Client: A single histidine sits amid the glutamates on one face of the copper chaperone CopZ from Flavobacteriaceae. What does that site want from a nanobody?

The target sequence is: MKHRYQINGISCGGCVTRVKKTLEEHPNIENVEIFLQPVGATIVKMNKKLTVEELQGQLNELDGYTIAEIN

The starting nanobody is: QVQLQESGGGLVQAGGSLRLSCAASGRNAFLGVMGWFRQAPGKEREFVTAIDSYIGRTNYADSVKGRFTISRDNAKNTAYLQMNSLKPEDTAVYYCAGRYGARKGDLTNLSYWGQGTQVTVSS

Modelled complex:
Amino acid sequence: MKHRYQINGISCGGCVTRVKKTLEEHPNIENVEIFLQPVGATIVKMNKKLTVEELQGQLNELDGYTIAEIN
Amino acid sequence: QVQLQESGGGLVQAGGSLRLSCAASGRNAFLGVMGWFRQAPGKEREFVTAIDSYIGRTNYADSVKGRFTISRDNAKNTAYLQMNSLKPEDTAVYYCAGRYGARKGDLTNLSYWGQGTQVTVSS
Repeated sequence: MKHRYQINGISCGGCVTRVKKTLEEHPNIENVEIFLQPVGATIVKMNKKLTVEELQGQLNELDGYTIAEIN
Repeated sequence: QVQLQESGGGLVQAGGSLRLSCAASGRNAFLGVMGWFRQAPGKEREFVTAIDSYIGRTNYADSVKGRFTISRDNAKNTAYLQMNSLKPEDTAVYYCAGRYGARKGDLTNLSYWGQGTQVTVSS
């Protein structure tokens, strides 16, 4: 099921690629789409729902990125 | 940043057993992967084992398979290394290591390191 998030710290296409790859390395994440308009809008498809804290844990592998739920 | 502290090292006779612990602490202490490397004098640091915090997947170096077991207590942010059937060639400084992000692939790319604990196996 897809869930929506905001990722802060995104500034360019290179950041999108790196953040997408890092998140998709998680065993429970199938696909991540990160948009630049609006910047940092993100859709995560998960086979098991992760908490926002677990998603932030994945992003902590890269300095400077935070994630929050959008509703 | 996360801080890693090893404990449980020491002197043990060949064939014996030893259990190492690694506690993660600090503001962001939950690690997606925790593991162990070791370094004997004059040798390069080598991978021993690691465990994924989400699905429990493990990797072991061939030299320790069947003798060493890694486990983790996520509530305590602590990993354990049970070392059985120890050999003199297991003598090394053992380093706890970790990374924040889980991975689908190999678990050897770890970013944070403890100070190390000496394990000495005598014949």

Consultant: All structures and outcomes here are computed, with effects judged by comparing predicted interfaces rather than by measurement. Numbering runs sequentially along each chain, following no antibody scheme.

Initially, the binder's CDR3 loop makes most of the contacts, around target His26 and along a helix bearing Gln58 and Glu61. CDR2 rests against target His26, Pro27 and Glu54.

Client: What happens with Gly32→Asn + Lys104→Arg + Ser111→Asn in the binder?

Consultant: Gly32, in CDR1, has no stable contact. In CDR3, Lys104 hydrogen-bonds to the backbone of target Glu24, Glu25 and Ile29, while Ser111 grazes target Glu61. This candidate scores above the start and becomes the running best.

Asn32 hydrogen-bonds to target Gln58 and the Glu54 backbone. Arg104 bonds to the target backbone at Glu24, Glu25, His26 and Ile29, and Asn111 has no lasting partner. Binder Asn28 and Phe30 join the interface as Ile55 and Arg99 lose contacts. The added hydrogen-bond donors may help, but no replacement can be credited alone.

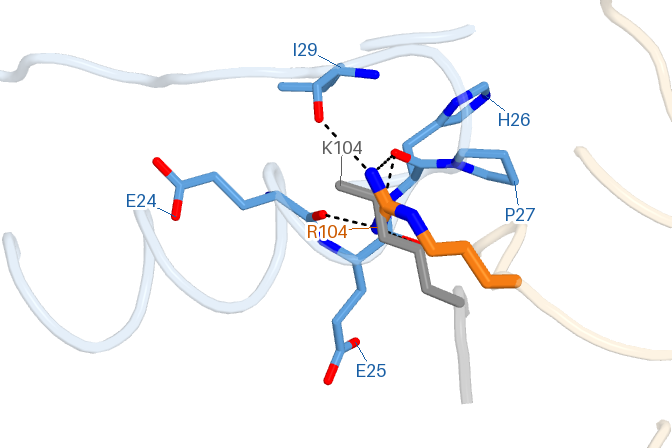
Lys104→Arg is shown with the old side chain gray, the new one orange, and target Glu24, Glu25, His26, Pro27 and Ile29 blue. Only one of the repeated predictions is pictured each time, with dashes for its possible hydrogen bonds; the text goes by what most predictions agree on, which may be fewer bonds.

Client: How about Phe30→Leu + Tyr100→His + Arg104→Lys?

Consultant: Phe30 lies against target Glu53 and Glu54, Tyr100 against target Asn60 and Glu61, and Arg104 holds the backbone around target His26. The combination is a poorer predicted binder than the running best. No reliable pose emerges, so lost aromatic packing is only a possible cause.

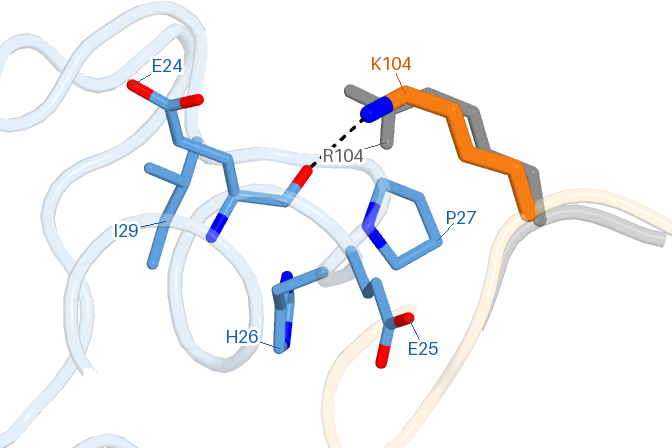
Arg104→Lys appears beside target Glu24, Glu25, His26 and Ile29.

Client: And Ala102→Gly, in CDR3?

Consultant: Ala102 touches target His26 and makes a backbone hydrogen bond to target Gln58. Glycine scores far below the running best. Its placement is uncertain, but removing the methyl group could cost packing and loosen the loop.

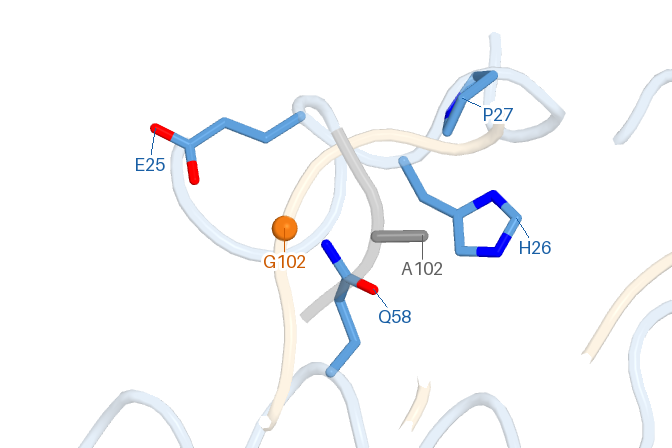
Ala102→Gly is laid onto the earlier pose near target His26 and Gln58.

Client: What does Asn32→Asp do?

Consultant: Asn32 bonds to target Gln58 and the Glu54 backbone. With aspartate, the nanobody is predicted to bind far worse and has no dependable pose. Plausibly, it suffers from trading a hydrogen-bond donor for a negative charge beside a glutamate.

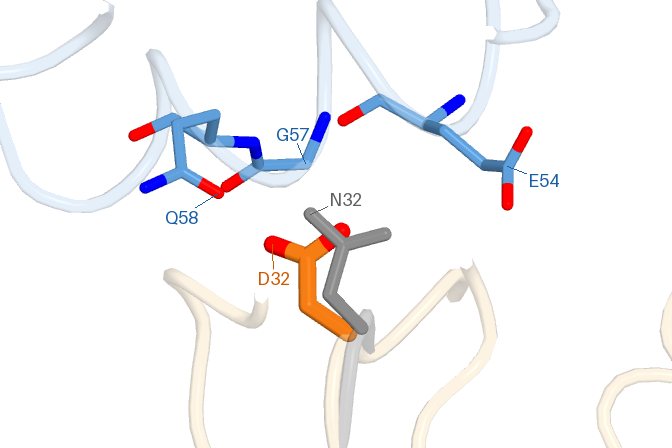
Asn32→Asp is overlaid on the earlier pose by target Glu54, Gly57 and Gln58.

Client: What about Gly101→Asp?

Consultant: The backbone of this CDR3 glycine hydrogen-bonds to target Glu61. The candidate scores far below the running best. Its contacts are unresolved, though repulsion from that glutamate or strain in the loop could be responsible.

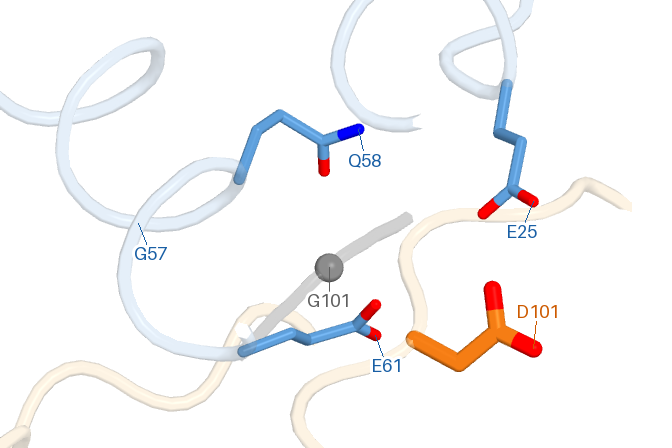
Gly101→Asp is drawn with target Glu25, Gln58 and Glu61.

Client: How does Ala102→Thr fare?

Consultant: Alanine contacts target His26 and Gln58. Threonine makes a far poorer predicted binder, with no trustworthy arrangement on the target. Its branched side chain may disfavor the local backbone shape.

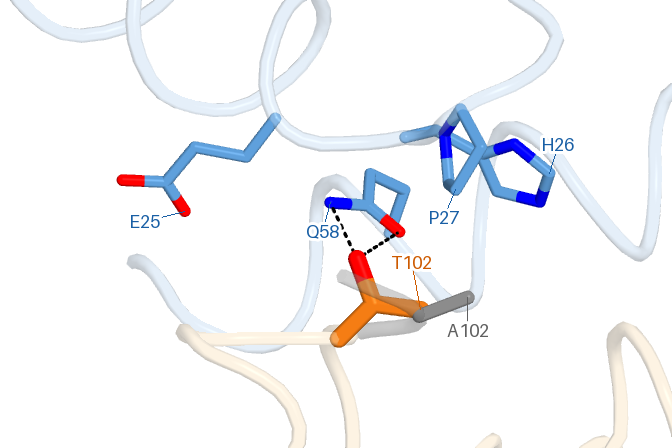
Ala102→Thr is shown with target Glu25, His26, Pro27 and Gln58.

Client: Suppose the replacements are Asn32→Arg + Ser53→Val + Tyr54→Phe?

Consultant: All three original residues hydrogen-bond with target Glu54. Tyr54, in CDR2, also contacts target His26, Asn28, Lys48 and Leu50. This set scores far below the running best and cannot be placed reliably. Losing an amide and two hydroxyls may disrupt the polar network, but their effects are inseparable.

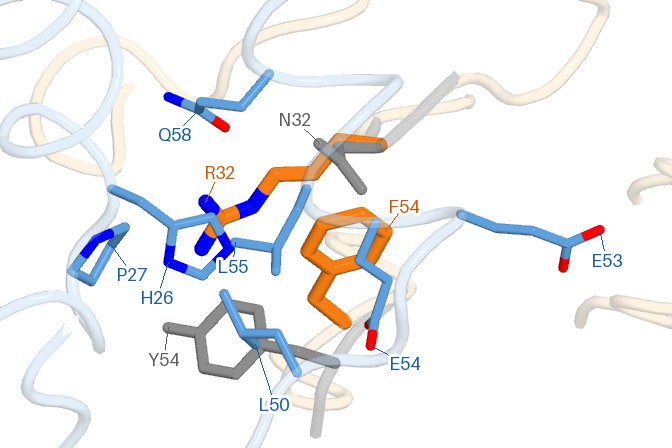
Tyr54→Phe and Asn32→Arg are superimposed on the earlier pose near target His26, Leu50, Glu54 and Gln58.

Client: And Tyr100→Lys?

Consultant: The tyrosine leans on target Asn60 and Glu61. Lysine is predicted to bind far worse. Without a credible pose, I can only infer that a complementary charge does not make up for the ring's broad surface.

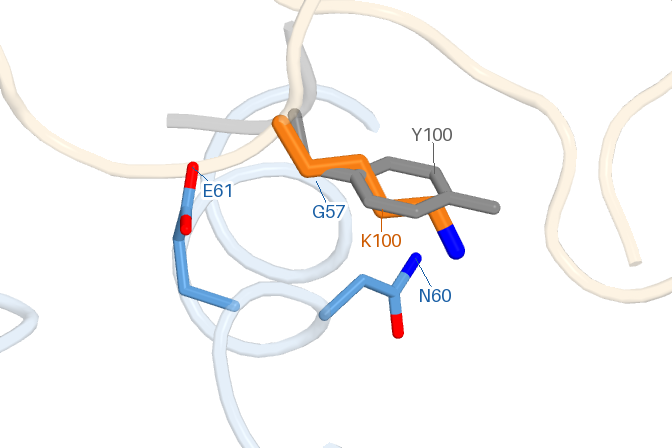
Tyr100→Lys is placed on the earlier pose beside target Gly57, Asn60 and Glu61.

Client: What comes of Phe30→Gln, in CDR1?

Consultant: Phe30 covers target Glu53 and Glu54. Glutamine scores far below it, leaving the geometry in doubt. Glutamates have nonpolar stems beneath their charged tips, and a phenyl ring may cover those better than an amide does.

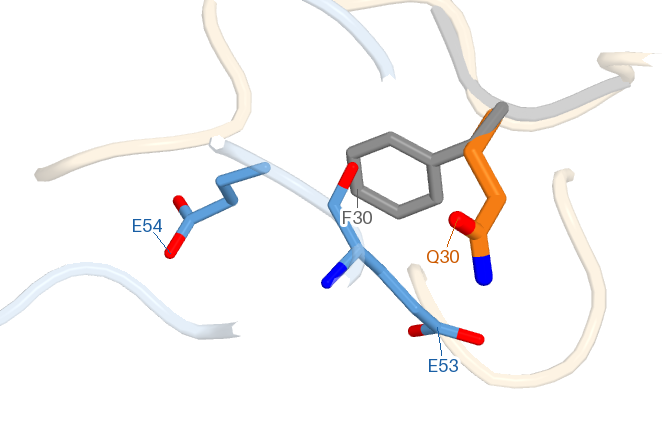
Phe30→Gln is laid over the earlier pose with target Glu53 and Glu54.

Client: How about Tyr100→Gly + Gly101→Trp + Arg104→Val?

Consultant: Tyr100 and Gly101 engage target Glu61, while Arg104 bonds to the backbone around target His26. The result is a far poorer predicted binder with no settled pose. It probably disturbs both of these CDR3 footholds.

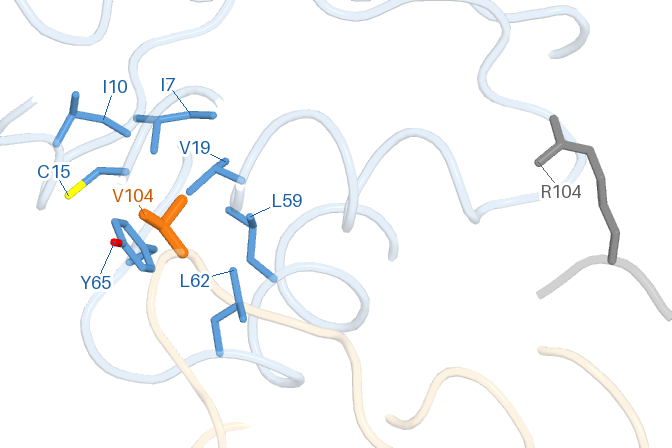
Arg104→Val is overlaid on the earlier pose, with target Ile7, Ile10, Val19, Leu59 and Tyr65 drawn.

Client: What about Ala102→Phe?

Consultant: Again, alanine sits against target His26 and bonds to target Gln58. Phenylalanine scores below the running best, with uncertain contacts. The drop is smaller than for glycine or threonine, so size alone does not explain the preference for alanine.

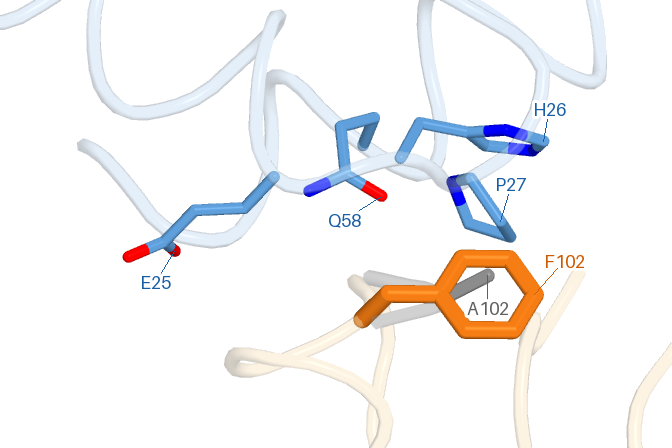
Ala102→Phe appears with target His26, Pro27 and Gln58.

Client: What does Tyr54→Gln do?

Consultant: Binder Tyr54 rests on target His26, Asn28 and Leu50, with backbone hydrogen bonds to target Lys48 and Glu54. This candidate is predicted to bind far better and becomes the running best.

Gln54 hydrogen-bonds to target Lys48 and Glu54 and nestles against target Lys48 and Leu50. Binder Arg99 also regains its salt bridge with target Glu61. A flexible amide both donates and accepts hydrogen bonds, which may suit a spot between opposite charges.

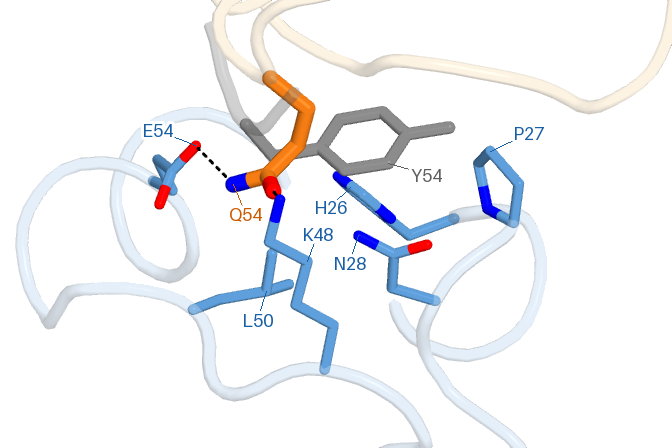
Tyr54→Gln is shown among target His26, Asn28, Lys48, Leu50 and Glu54.

Client: And Phe30→Leu + Asn32→Arg + Gly101→Met?

Consultant: The original residues line one target helix: Phe30 at Glu53 and Glu54, Asn32 at Glu54 and Gln58, and Gly101 at Glu61. The candidate scores far below the new running best. No clear pose shows why, though lost packing and added bulk could both contribute.

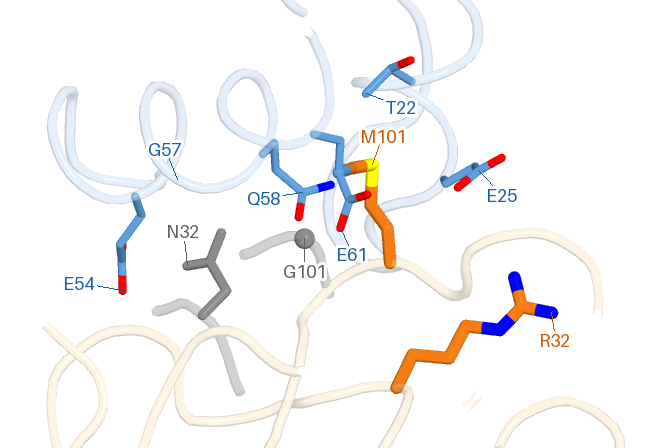
Gly101→Met and Asn32→Arg are drawn with target Glu25, Glu54, Gln58 and Glu61.

Client: How does Asn32→Gly + Gln54→Tyr + Ile55→Asn compare?

Consultant: Asn32 bonds to target Glu54 and Gln58, Gln54 to target Lys48 and Glu54, and Ile55 has no persistent partner. Predicted binding is far worse, and the docking is unreliable. Undoing the favorable glutamine probably contributes, although the other replacements may too.

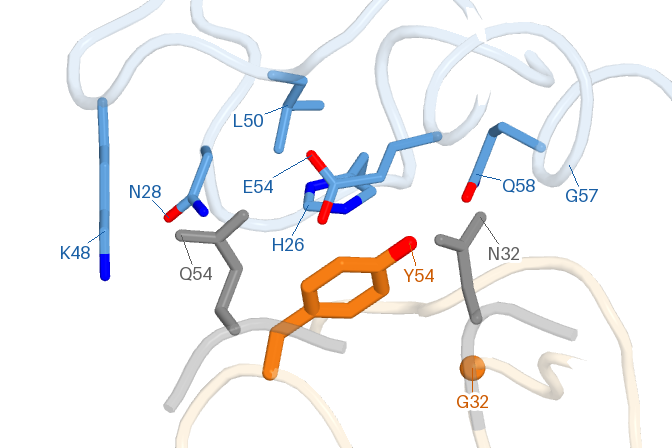
Gln54→Tyr and Asn32→Gly appear near target Lys48, Leu50, Glu54 and Gln58.

Client: What about Ser53→Trp + Gln54→Phe + Asn111→Ser?

Consultant: Binder Ser53 and Gln54 both hydrogen-bond to target Glu54, whereas Asn111 makes no regular contact. This is a far poorer predicted binder. Its position is undetermined, but two bulky aromatics seem ill suited to replace a carboxylate's polar partners.

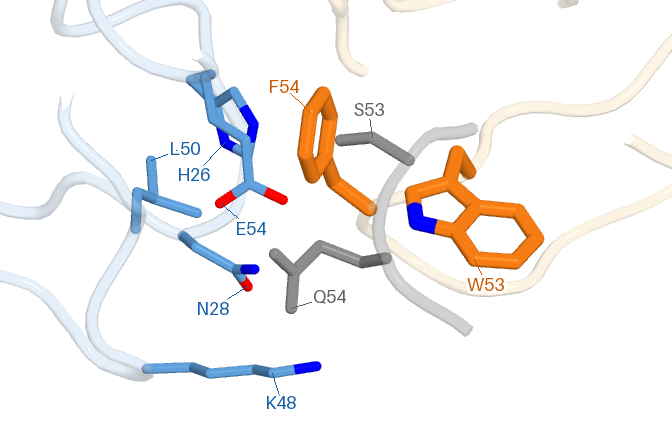
Gln54→Phe and Ser53→Trp are shown with target His26, Lys48, Leu50 and Glu54.

Client: And Tyr100→Leu + Ala102→Ser + Arg103→Asn?

Consultant: Tyr100 meets target Asn60 and Glu61, Ala102 meets target His26 and Gln58, and Arg103 forms a salt bridge with target Glu25. The trio scores far below the running best, without a convincing pose. Losing the charge pair may matter, but no candidate isolates it.

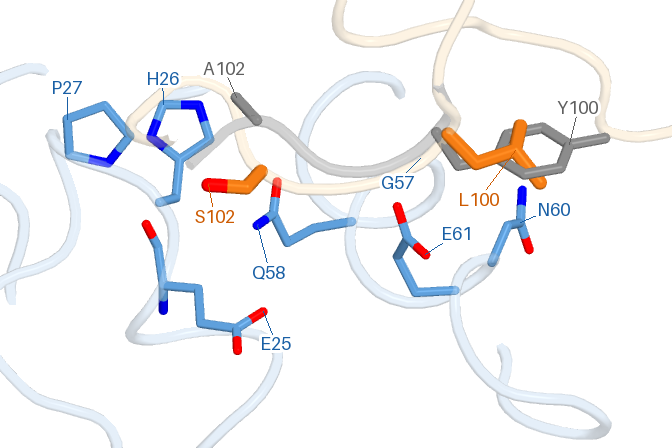
Ala102→Ser and Tyr100→Leu are set on the earlier pose beside target His26, Gln58, Asn60 and Glu61.

Client: What happens with Phe30→Tyr?

Consultant: The phenyl ring lies over target Glu53 and Glu54. Tyrosine is predicted to bind far worse, despite adding only a hydroxyl. No dependable contacts explain this, though both tyrosine and glutamine fit a preference for a nonpolar side chain here.

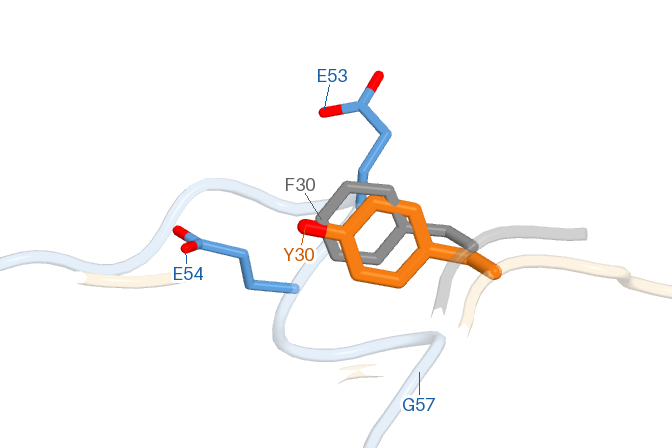
Phe30→Tyr appears beside target Glu53, Glu54 and Gly57.

Client: How about Gly56→Asp, in CDR2?

Consultant: Gly56 has no consistent contact with the target. Aspartate scores above the running best and is carried forward. It only brushes target Lys48, and binder Asp52 now lies near the like-charged target Glu54. Attraction to the lysine may help, but these contacts do not clearly explain the gain.

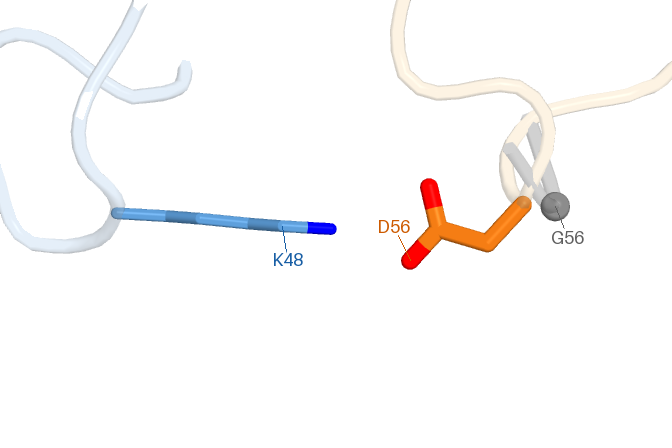
Gly56→Asp is drawn with target Lys48.

Client: And Ser53→Arg?

Consultant: Binder Ser53 touches target Glu54 and hydrogen-bonds to it. Arginine gives a far poorer predicted binder. It still touches that glutamate but loses the hydrogen bond. Binder Gln54 switches a bond from target Lys48 to target Asn28, and binder Phe30 trades target Glu54 for Gln56. The long side chain probably displaces its neighbors, outweighing any charge attraction.

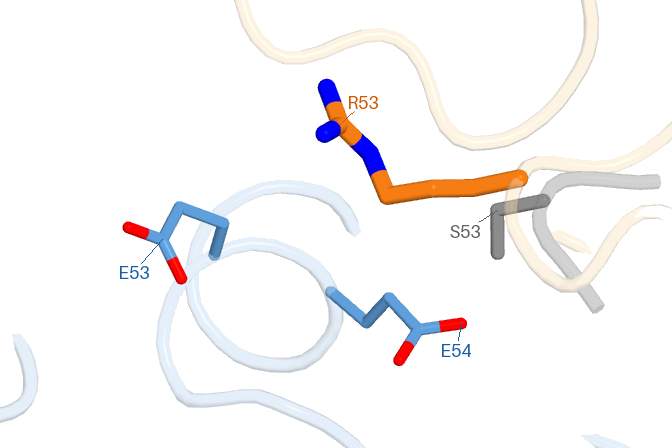
Ser53→Arg is shown beside target Glu53 and Glu54.

Client: Which design is best overall?

Consultant: It carries Gly32→Asn + Tyr54→Gln + Gly56→Asp + Lys104→Arg + Ser111→Asn. It scores far above the start, and its interface is confidently modelled.

Its sequence is: QVQLQESGGGLVQAGGSLRLSCAASGRNAFLNVMGWFRQAPGKEREFVTAIDSQIDRTNYADSVKGRFTISRDNAKNTAYLQMNSLKPEDTAVYYCAGRYGARRGDLTNLNYWGQGTQVTVSS

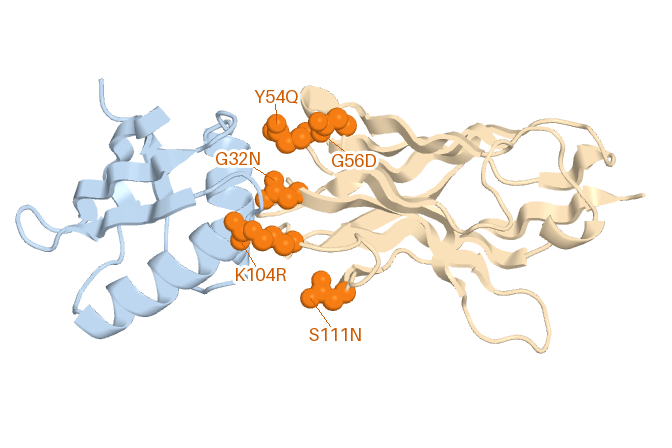
The final complex shows the target in pale blue and the binder in pale orange, with side chains that differ from the start as orange spheres.

Client: So what does this target want from a binder?

Consultant: The predictions favor modestly sized, neutral hydrogen-bonding side chains around target Glu54: binder Asn32, Ser53 and Gln54, with the glutamine giving the clearest gain. They favor binder Phe30 and Tyr100 as rings lying along the target helix, and Asp56 at the rim near target Lys48.

In CDR3, they favor keeping Gly101 and Ala102, whose backbones bond to target Glu61 and Gln58. Binder Arg99 and Arg103 pair with target Glu61 and Glu25, and Arg104 holds the backbone around target His26, although no arginine's individual contribution is established.

The predictions disfavor aspartate at binder positions 32 and 101, bulk at 53, added polarity at 30, and every tested substitute for Ala102. Positive charge is no shortcut either, since lysine at 100 and arginine at 53 are both predicted to bind far worse. Even on this acidic surface, shape and well-placed hydrogen bonds appear to count for more than added charge.